How does a binder grip a surface where greasy and acidic groups lie side by side? This site on a ketosteroid isomerase-like protein from Tumebacillus mixes nonpolar side chains, which favor burial, with carboxylates and backbone groups that need water or a hydrogen-bonding partner. The binder is a nanobody, and both chains are numbered sequentially, without an antibody numbering scheme. All structures and effects here come from computation, not experiment.

The target sequence: MNKTLIAELNLFLKRYEDATNSHDFAQVAELIAEDAIYWFTDSSCEGIAAIRAYFDQGWATVKEEVYSIRGVRWIAQSDTVSTCTYEFYWQGYIEGVLCEGGGRGTNVLVKQGGRWQIIHEHLSIEQK

The starting nanobody: EVQLVESGGGLVQAGGSLRLSCVASGITLDNNPLAWYRQPPGNERDWVATINGDSTGYADSVKGRFTVSRDNAKNTLYLQMNSLEPEDTATYYCWDINRWIWGQGTLVTVSS

Co-folded model of the target and the binder:
Amino acid sequence: MNKTLIAELNLFLKRYEDATNSHDFAQVAELIAEDAIYWFTDSSCEGIAAIRAYFDQGWATVKEEVYSIRGVRWIAQSDTVSTCTYEFYWQGYIEGVLCEGGGRGTNVLVKQGGRWQIIHEHLSIEQK
Amino acid sequence: EVQLVESGGGLVQAGGSLRLSCVASGITLDNNPLAWYRQPPGNERDWVATINGDSTGYADSVKGRFTVSRDNAKNTLYLQMNSLEPEDTATYYCWDINRWIWGQGTLVTVSS
């Protein structure tokens, strides 16, 4: 087990969580590859422009959104490519009603120029 | 397979009524927040109504004319639309908010 690599990857995910909670896509964009592919639970987005539009609409819909990542497992890792699974949770206000949800995620990361970036995120919801 | 399926849309004259249904399969609609949204042609989706437990909320443009309700035994969300106006023309979507699951929509066209 490479403890230094895992610590670095966990710090990356914490940065991603924090960027998401800033509700400012400019911060999220620093962590995503320009040609990343996101499979959200209700939409497929290819490229950073589509991903930005999805995040912006999510924040416009869910006011005061709080997003968290838990249960992270690094299922494959190297110095240049890594893959994790996790659980995600969100809560916030939609038309004044407190709502909450969550599911599972899989992210693929690559390291280029000394920086990790997400090239793929796949989210699914929990079935009852 | 999990899905929400809306029905009950169609062509109706101004002043008329329609009842939309949203039937869930693969999940149980429970006391979680459920909503109706609509997308007029060429526009963004707009909130219409929300039901959360026994509480309901409505957009100002539909208040007094539309009623949201739920029948847990039938696993169905309803939208009763009365006194329809041409401005109500839109594709109507149901949304299980906490699960982030949308239906495919049902088109309502209100003619003058």

## Round 1: N98L

What happens if leucine replaces N98 in the nanobody's CDR3 loop? The asparagine rests against target E100 and hydrogen-bonds to its backbone.

The change is predicted to destabilize the complex severely and is dropped. No reliable pose emerges. Leucine is similar in size but has no polar group, so the amide's hydrogen bonding probably matters.

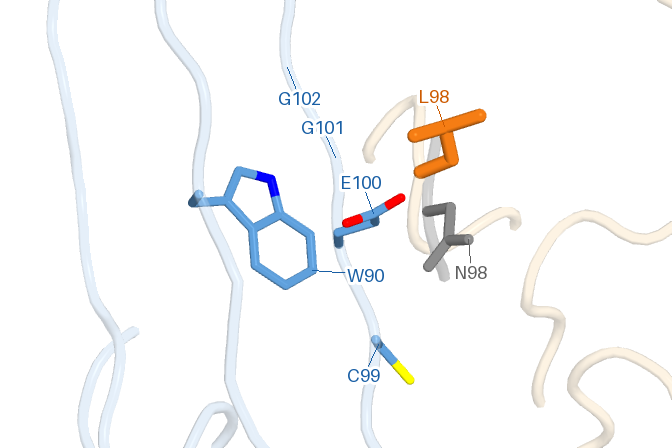
N98L beside target C99, E100 and G101, with the old side chain gray, the new one orange and the target blue. Throughout, dashed lines are the polar contacts of just the one model drawn; only those that persist from model to model count as bonds in the text.

## Round 2: I101W

What does tryptophan do in place of CDR3 residue I101, which lies against target I125?

The modelled interaction gets weaker, so isoleucine stays. W101 still meets I125, and nanobody W102 gains a hydrogen bond to target D42. These contacts do not explain the decline, though the large ring may fit less comfortably.

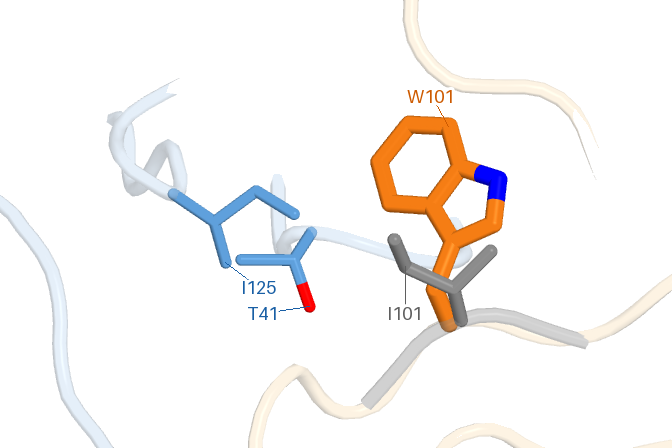
I101W with target T41 and I125.

## Round 3: W95L

How does leucine compare with W95 in CDR3? The tryptophan leans on the target's helical T61 and strand residue I94.

The calculation strongly disfavors leucine and cannot place this variant with confidence, so W95 remains. Leucine is hydrophobic too, but is probably too small to span both partners.

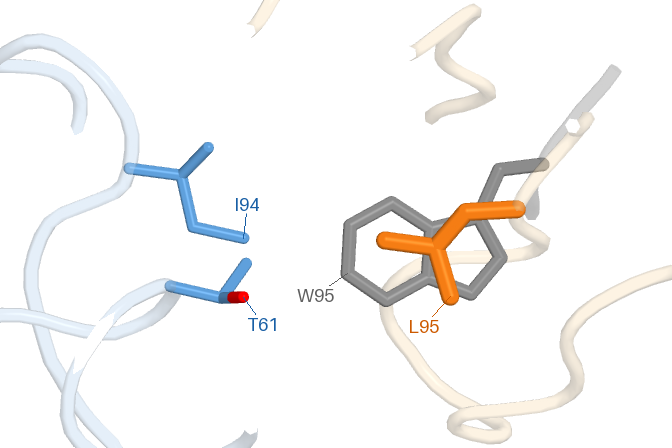
W95L with target T61 and I94.

## Round 4: W100D

What follows when CDR3 residue W100 becomes aspartate? Its ring sits against target D42, V62 and W90, and it hydrogen-bonds to D42.

Binding is predicted to diminish sharply, no dependable arrangement is found, and the change is discarded. Aspartate would remove a broad nonpolar surface and bring a negative charge near D42, both likely costs.

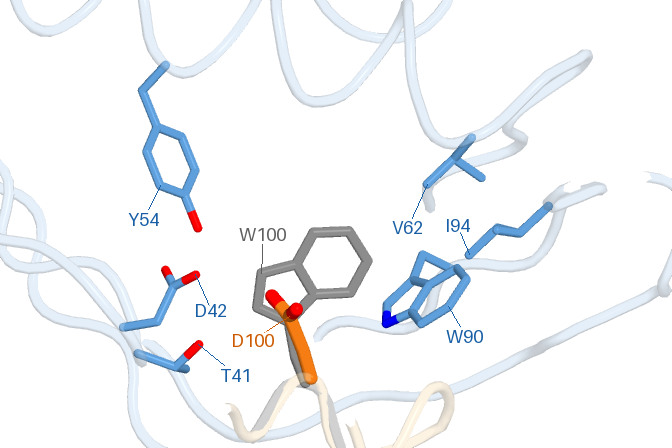
W100D, overlaid on the earlier pose, with target D42, V62 and W90.

## Round 5: T50L, W95T and R99F

What comes of making these changes together? In CDR2, T50 grazes target V97. In CDR3, W95 contacts target T61 and I94, while R99 brushes target I125.

The modelled interaction gets far weaker, with no trustworthy pose, and the starting design stands. Losing W95 could be enough, given round 3, but the other changes cannot be judged separately.

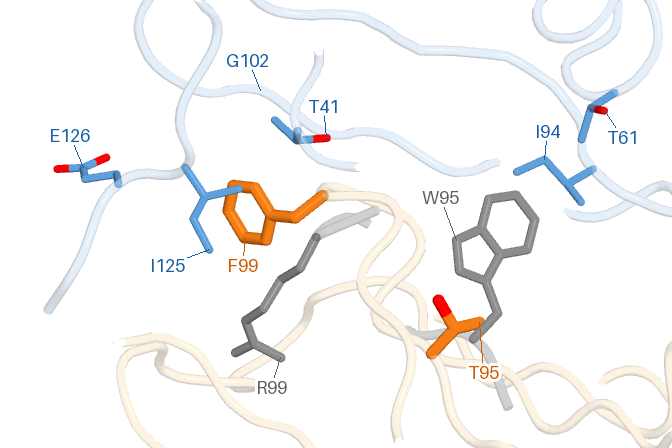
R99F and W95T with target T61, I94 and I125.

## Round 6: P33V

What is the effect of valine at CDR1 position 33, where proline contacts the target's strand residues V97 and C99?

It is predicted to stabilize the complex, and this becomes the best design so far. V33 keeps C99 but loses V97. Elsewhere, nanobody V2 reaches target I125, the W100 backbone hydrogen-bonds to target T41, and W102 bonds to target D42, while N98 stops packing against target E100. Removing proline's constraint may let the nanobody settle differently.

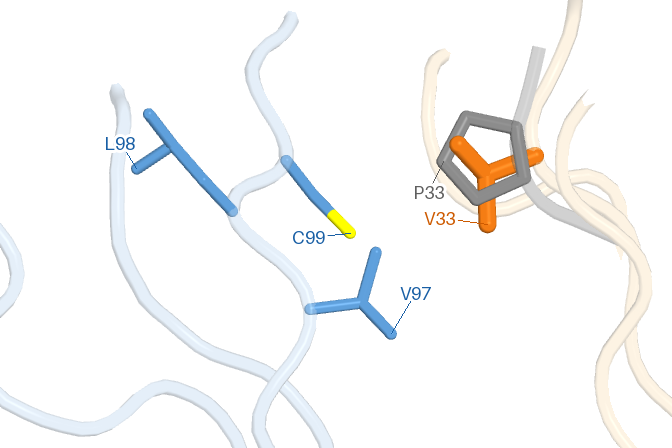
P33V with target V97, L98 and C99.

## Round 7: L29F, D30R and V33I

How does CDR1 respond to this combination? Neither L29 nor D30 has a lasting contact with the target, and V33 rests on target C99.

The modelled interaction gets stronger, and all three changes are carried forward. F29 and R30 find no regular partner, and I33 stays on C99. Nanobody N98 gains a backbone-to-backbone hydrogen bond with target G102, while W102 loses its bond to target D42. A subtly reshaped loop may help, but no single change can take the credit.

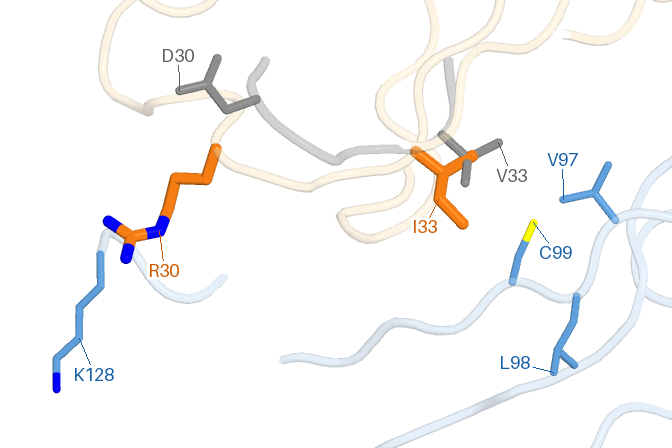
V33I and D30R with target V97, C99 and K128.

## Round 8: R30K, N98H and W100F

What about exchanging these residues for chemical relatives? R30 has no stable partner, and N98 hydrogen-bonds to the backbone of target E100 and G102. W100 now bonds to target T41, D42 and Y54 and nestles against D42, V62 and W90.

The set is predicted to destabilize the complex greatly and is rejected, with the binding geometry left uncertain. Phenylalanine lacks tryptophan's ring NH, and histidine is shaped differently from asparagine, so either could be responsible.

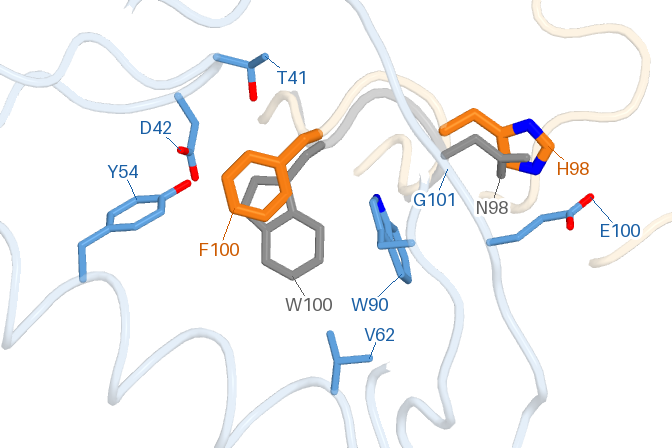
W100F and N98H, overlaid on the earlier pose, with target D42, Y54, W90 and E100.

## Round 9: R30D, I33L and R99N

What happens when changes in CDR1 accompany a shorter residue at 99? R30 makes no regular contact, and I33 touches target C99. R99 lies along target I125 and hydrogen-bonds to the backbone of target K128.

The calculation heavily disfavors the set, and none of it is kept. D30 forms a salt bridge with K128, L33 and N99 retain their packing partners, and nanobody V2 meets target Q127. However, position 99 loses its hydrogen bond, and N98 loses its bond to target G102. Those losses may outweigh an exposed salt bridge.

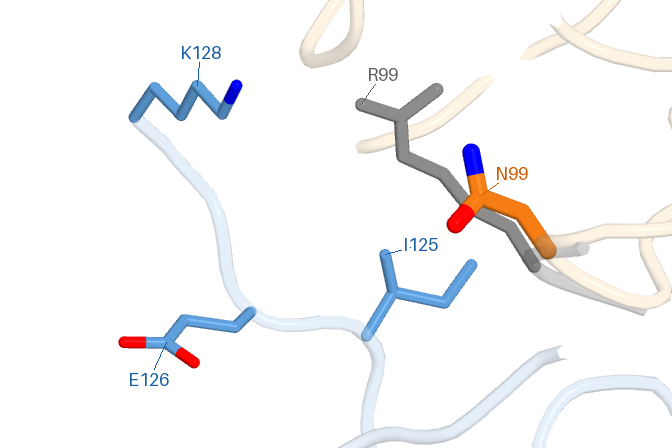
R99N with target I125, E126 and K128.

## Round 10: G57K

What does lysine do at CDR2 position 57, where glycine has no persistent contact with the target?

It is predicted to boost binding and joins the best design so far. K57 hydrogen-bonds to the backbone of target E95 and lies against target V97, which nanobody T50 now also packs against. Lysine seems suited to this mixed patch, offering a hydrocarbon stem for the valine and a polar tip for the loop.

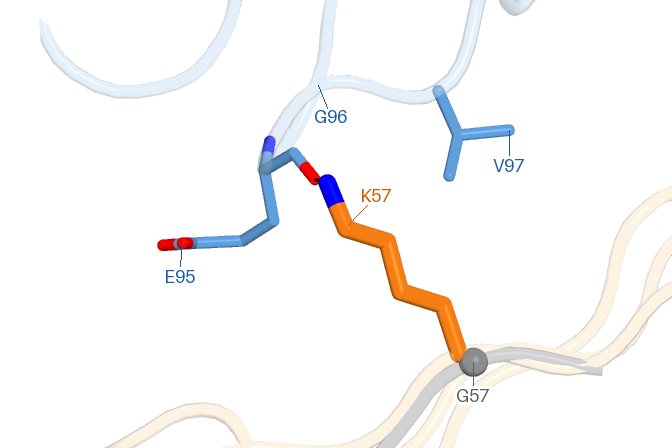
G57K with target E95, G96 and V97.

## Round 11: K57E, I97E and N98E

How does glutamate fare at all of these positions? K57 engages target E95 and V97, CDR3 residue I97 sits among target W90, I94 and C99, and N98 bonds to the backbone of target E100 and G102.

The modelled interaction gets much weaker, no convincing pose remains, and the changes are abandoned. Burying charge in a nonpolar patch and adding acids near E95 and E100 are both plausible causes.

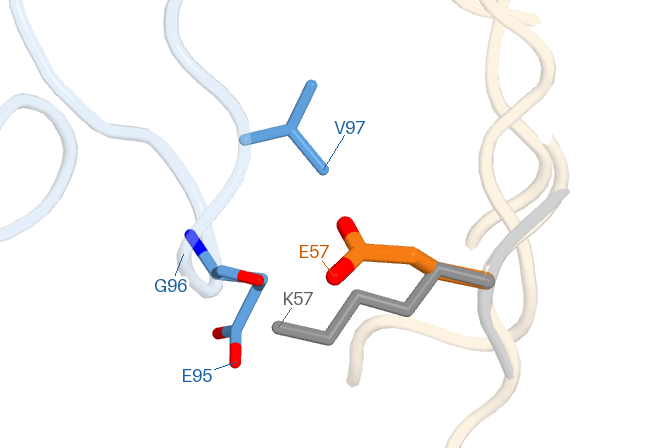
K57E, overlaid on the earlier pose, with target E95, G96 and V97.

## Round 12: R30N, I97T and W100F

What results from smaller side chains at these sites? R30 has no fixed partner, I97 contacts target W90, I94 and C99, and W100 combines packing with hydrogen bonds around target D42.

Binding is predicted to diminish greatly, and the variant, whose placement is unresolved, is set aside. W100F also appears in round 8, which casts suspicion on it, but a polar threonine in the greasy patch could contribute too.

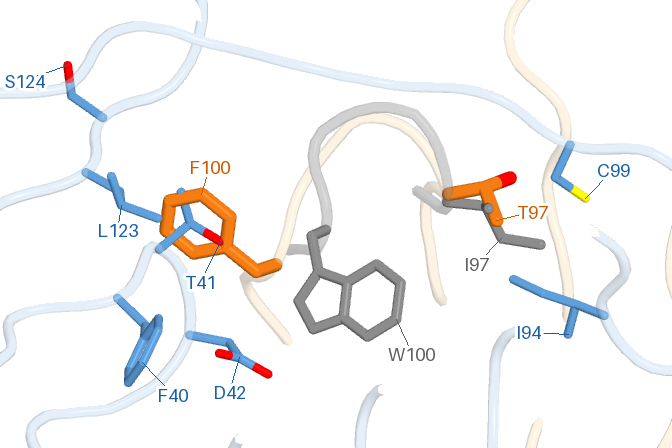
W100F and I97T, overlaid on the earlier pose, with target T41, D42, I94 and C99.

## Round 13: I101T

What if I101 becomes threonine? At this stage the isoleucine only skims target T41 and I125.

The change is predicted to destabilize the complex severely, leaving no credible pose, so I101 stays. Such light contacts do not account for so large an effect. With tryptophan also disfavored, isoleucine's size and shape may help support CDR3 itself.

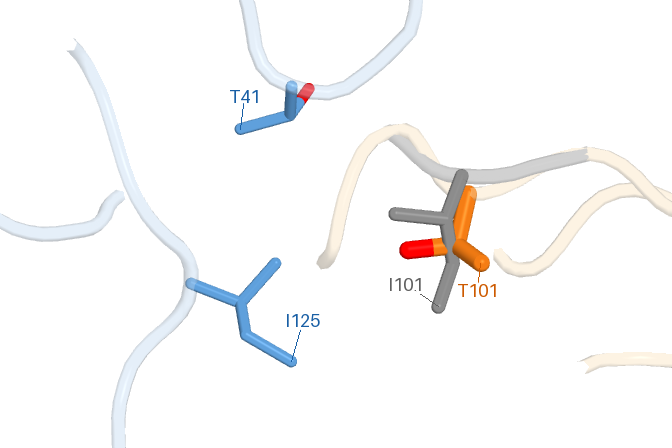
I101T, overlaid on the earlier pose, with target T41 and I125.

## Round 14: R30K

How does lysine alone compare with R30, which holds no steady contact with the target?

The modelled interaction is essentially unchanged, and R30 is retained. K30 likewise finds no partner. This suggests that the decline in round 8 comes from the CDR3 changes.

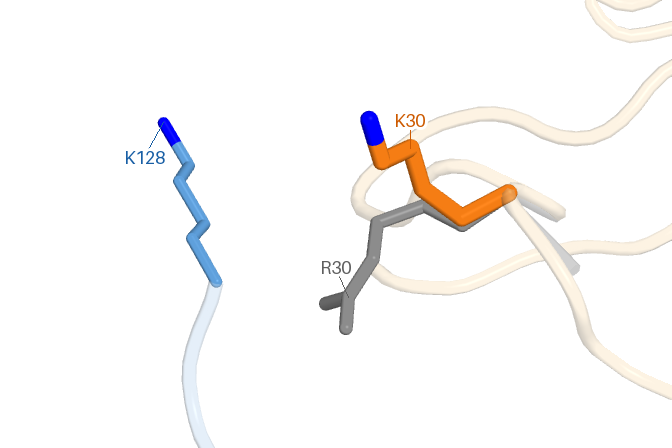
R30K with target K128.

## Round 15: R30Y, I33T and I97V

What does tyrosine at 30 do alongside smaller residues at 33 and 97? R30 is unpartnered, I33 touches target C99, and I97 touches target W90, I94 and C99.

The calculation shows no real preference, so the best design so far stands. Y30 rests on target K128, T33 only grazes C99, and V97 keeps W90 and C99 but loses I94. Nanobody V2 and W100 gain contacts with target Q127 and T61 respectively, while N98 loses its bond to target E100. Gains and losses may cancel.

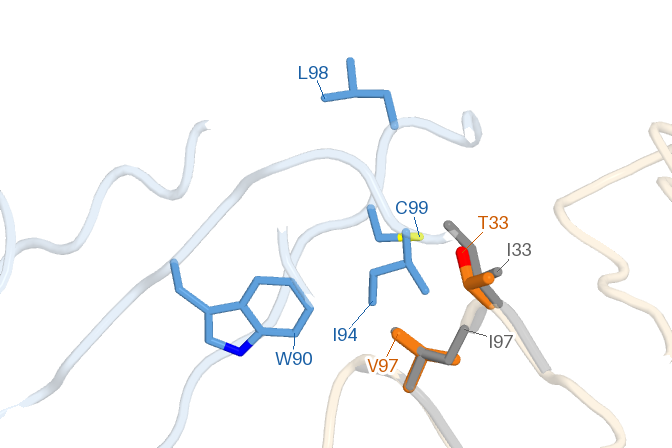
I97V and I33T with target W90, I94 and C99.

## Round 16: R30S

What happens when R30, still without a regular partner, gives way to a small, uncharged serine?

Predicted binding stays about level, and the change is not adopted. S30 makes no lasting contact either, so a positive charge here seems unnecessary.

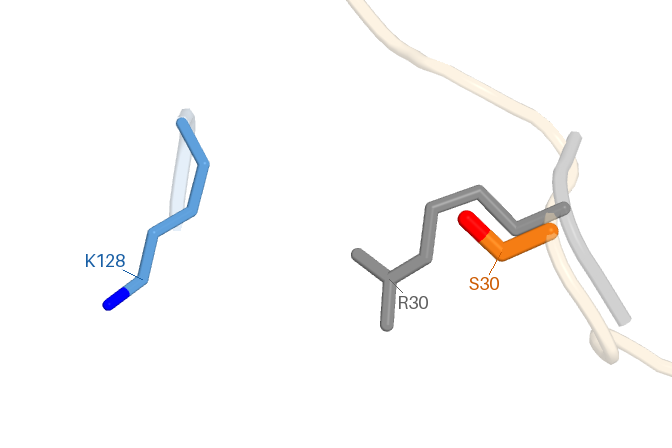
R30S with target K128.

## Round 17: T50I

How does isoleucine behave in place of CDR2 residue T50, which lies against target V97?

The predicted stability of the complex hardly moves, and T50 remains. I50 reaches target I94 and E95 as well as V97. The extra packing may be offset by covering the polar E95, though the contacts alone do not settle this.

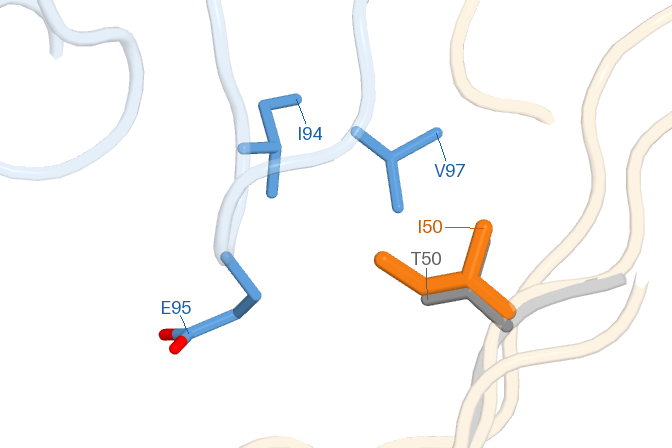
T50I with target I94, E95 and V97.

## Round 18: I27F, N98L and R99K

What comes of pairing a CDR1 aromatic with these CDR3 changes? I27 brushes target I125, N98 bonds to the backbone of target E100 and G102, and R99 rests on I125.

The set is strongly disfavored by the calculation, yields no reliable pose and is dropped. N98L alone has a similar effect in round 1, making it the likeliest cause, while the other changes remain untested on their own.

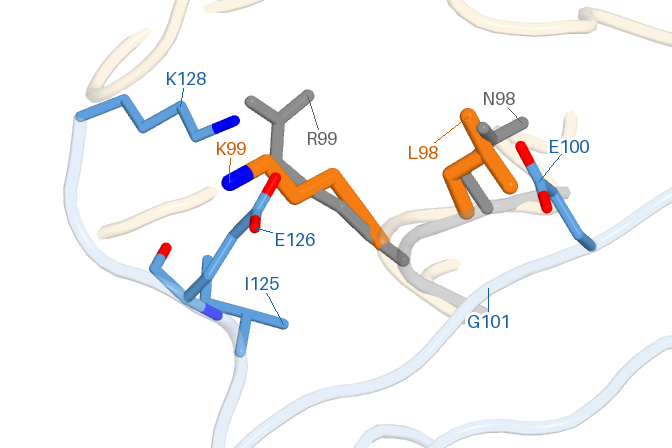
N98L and R99K, overlaid on the earlier pose, with target E100, I125 and K128.

## The resulting design

Which design comes out best overall? It is the one from round 10, carrying L29F, D30R, P33I and G57K. It is predicted to bind far more strongly than the starting nanobody, and its interface is modelled with confidence.

Its sequence: EVQLVESGGGLVQAGGSLRLSCVASGITFRNNILAWYRQPPGNERDWVATINGDSTKYADSVKGRFTVSRDNAKNTLYLQMNSLEPEDTATYYCWDINRWIWGQGTLVTVSS

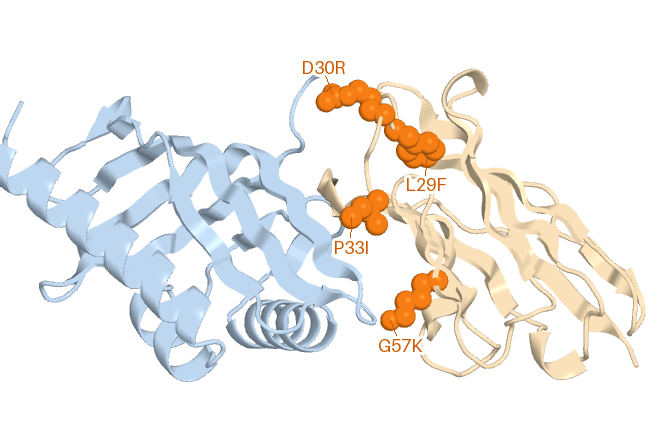
The whole final complex, with the target pale blue, the nanobody pale orange and side chains that differ from the start as orange spheres.

What does this target want from a binder? The predictions favor an interface centered on CDR3. Nanobody W95 spans target T61 and I94, while W100 supplies both a broad ring for target V62 and W90 and hydrogen bonds around D42. Position 98 favors asparagine, paired with the target backbone at E100 and G102. Position 97 appears to suit a branched nonpolar residue, and position 101 favors isoleucine over a larger or more polar one. R99 lies along target I125, though it is never varied alone.

Around that core, the predictions favor valine or isoleucine over proline at 33, facing target C99, and lysine at 57, reaching target E95 and V97. Position 30 tolerates arginine, lysine or serine, and position 50 threonine or isoleucine. The calculations argue against shrinking either CDR3 tryptophan, making position 98 greasy, or adding acids beside the target's acidic and nonpolar patches. An added contact does not by itself mean stronger predicted binding.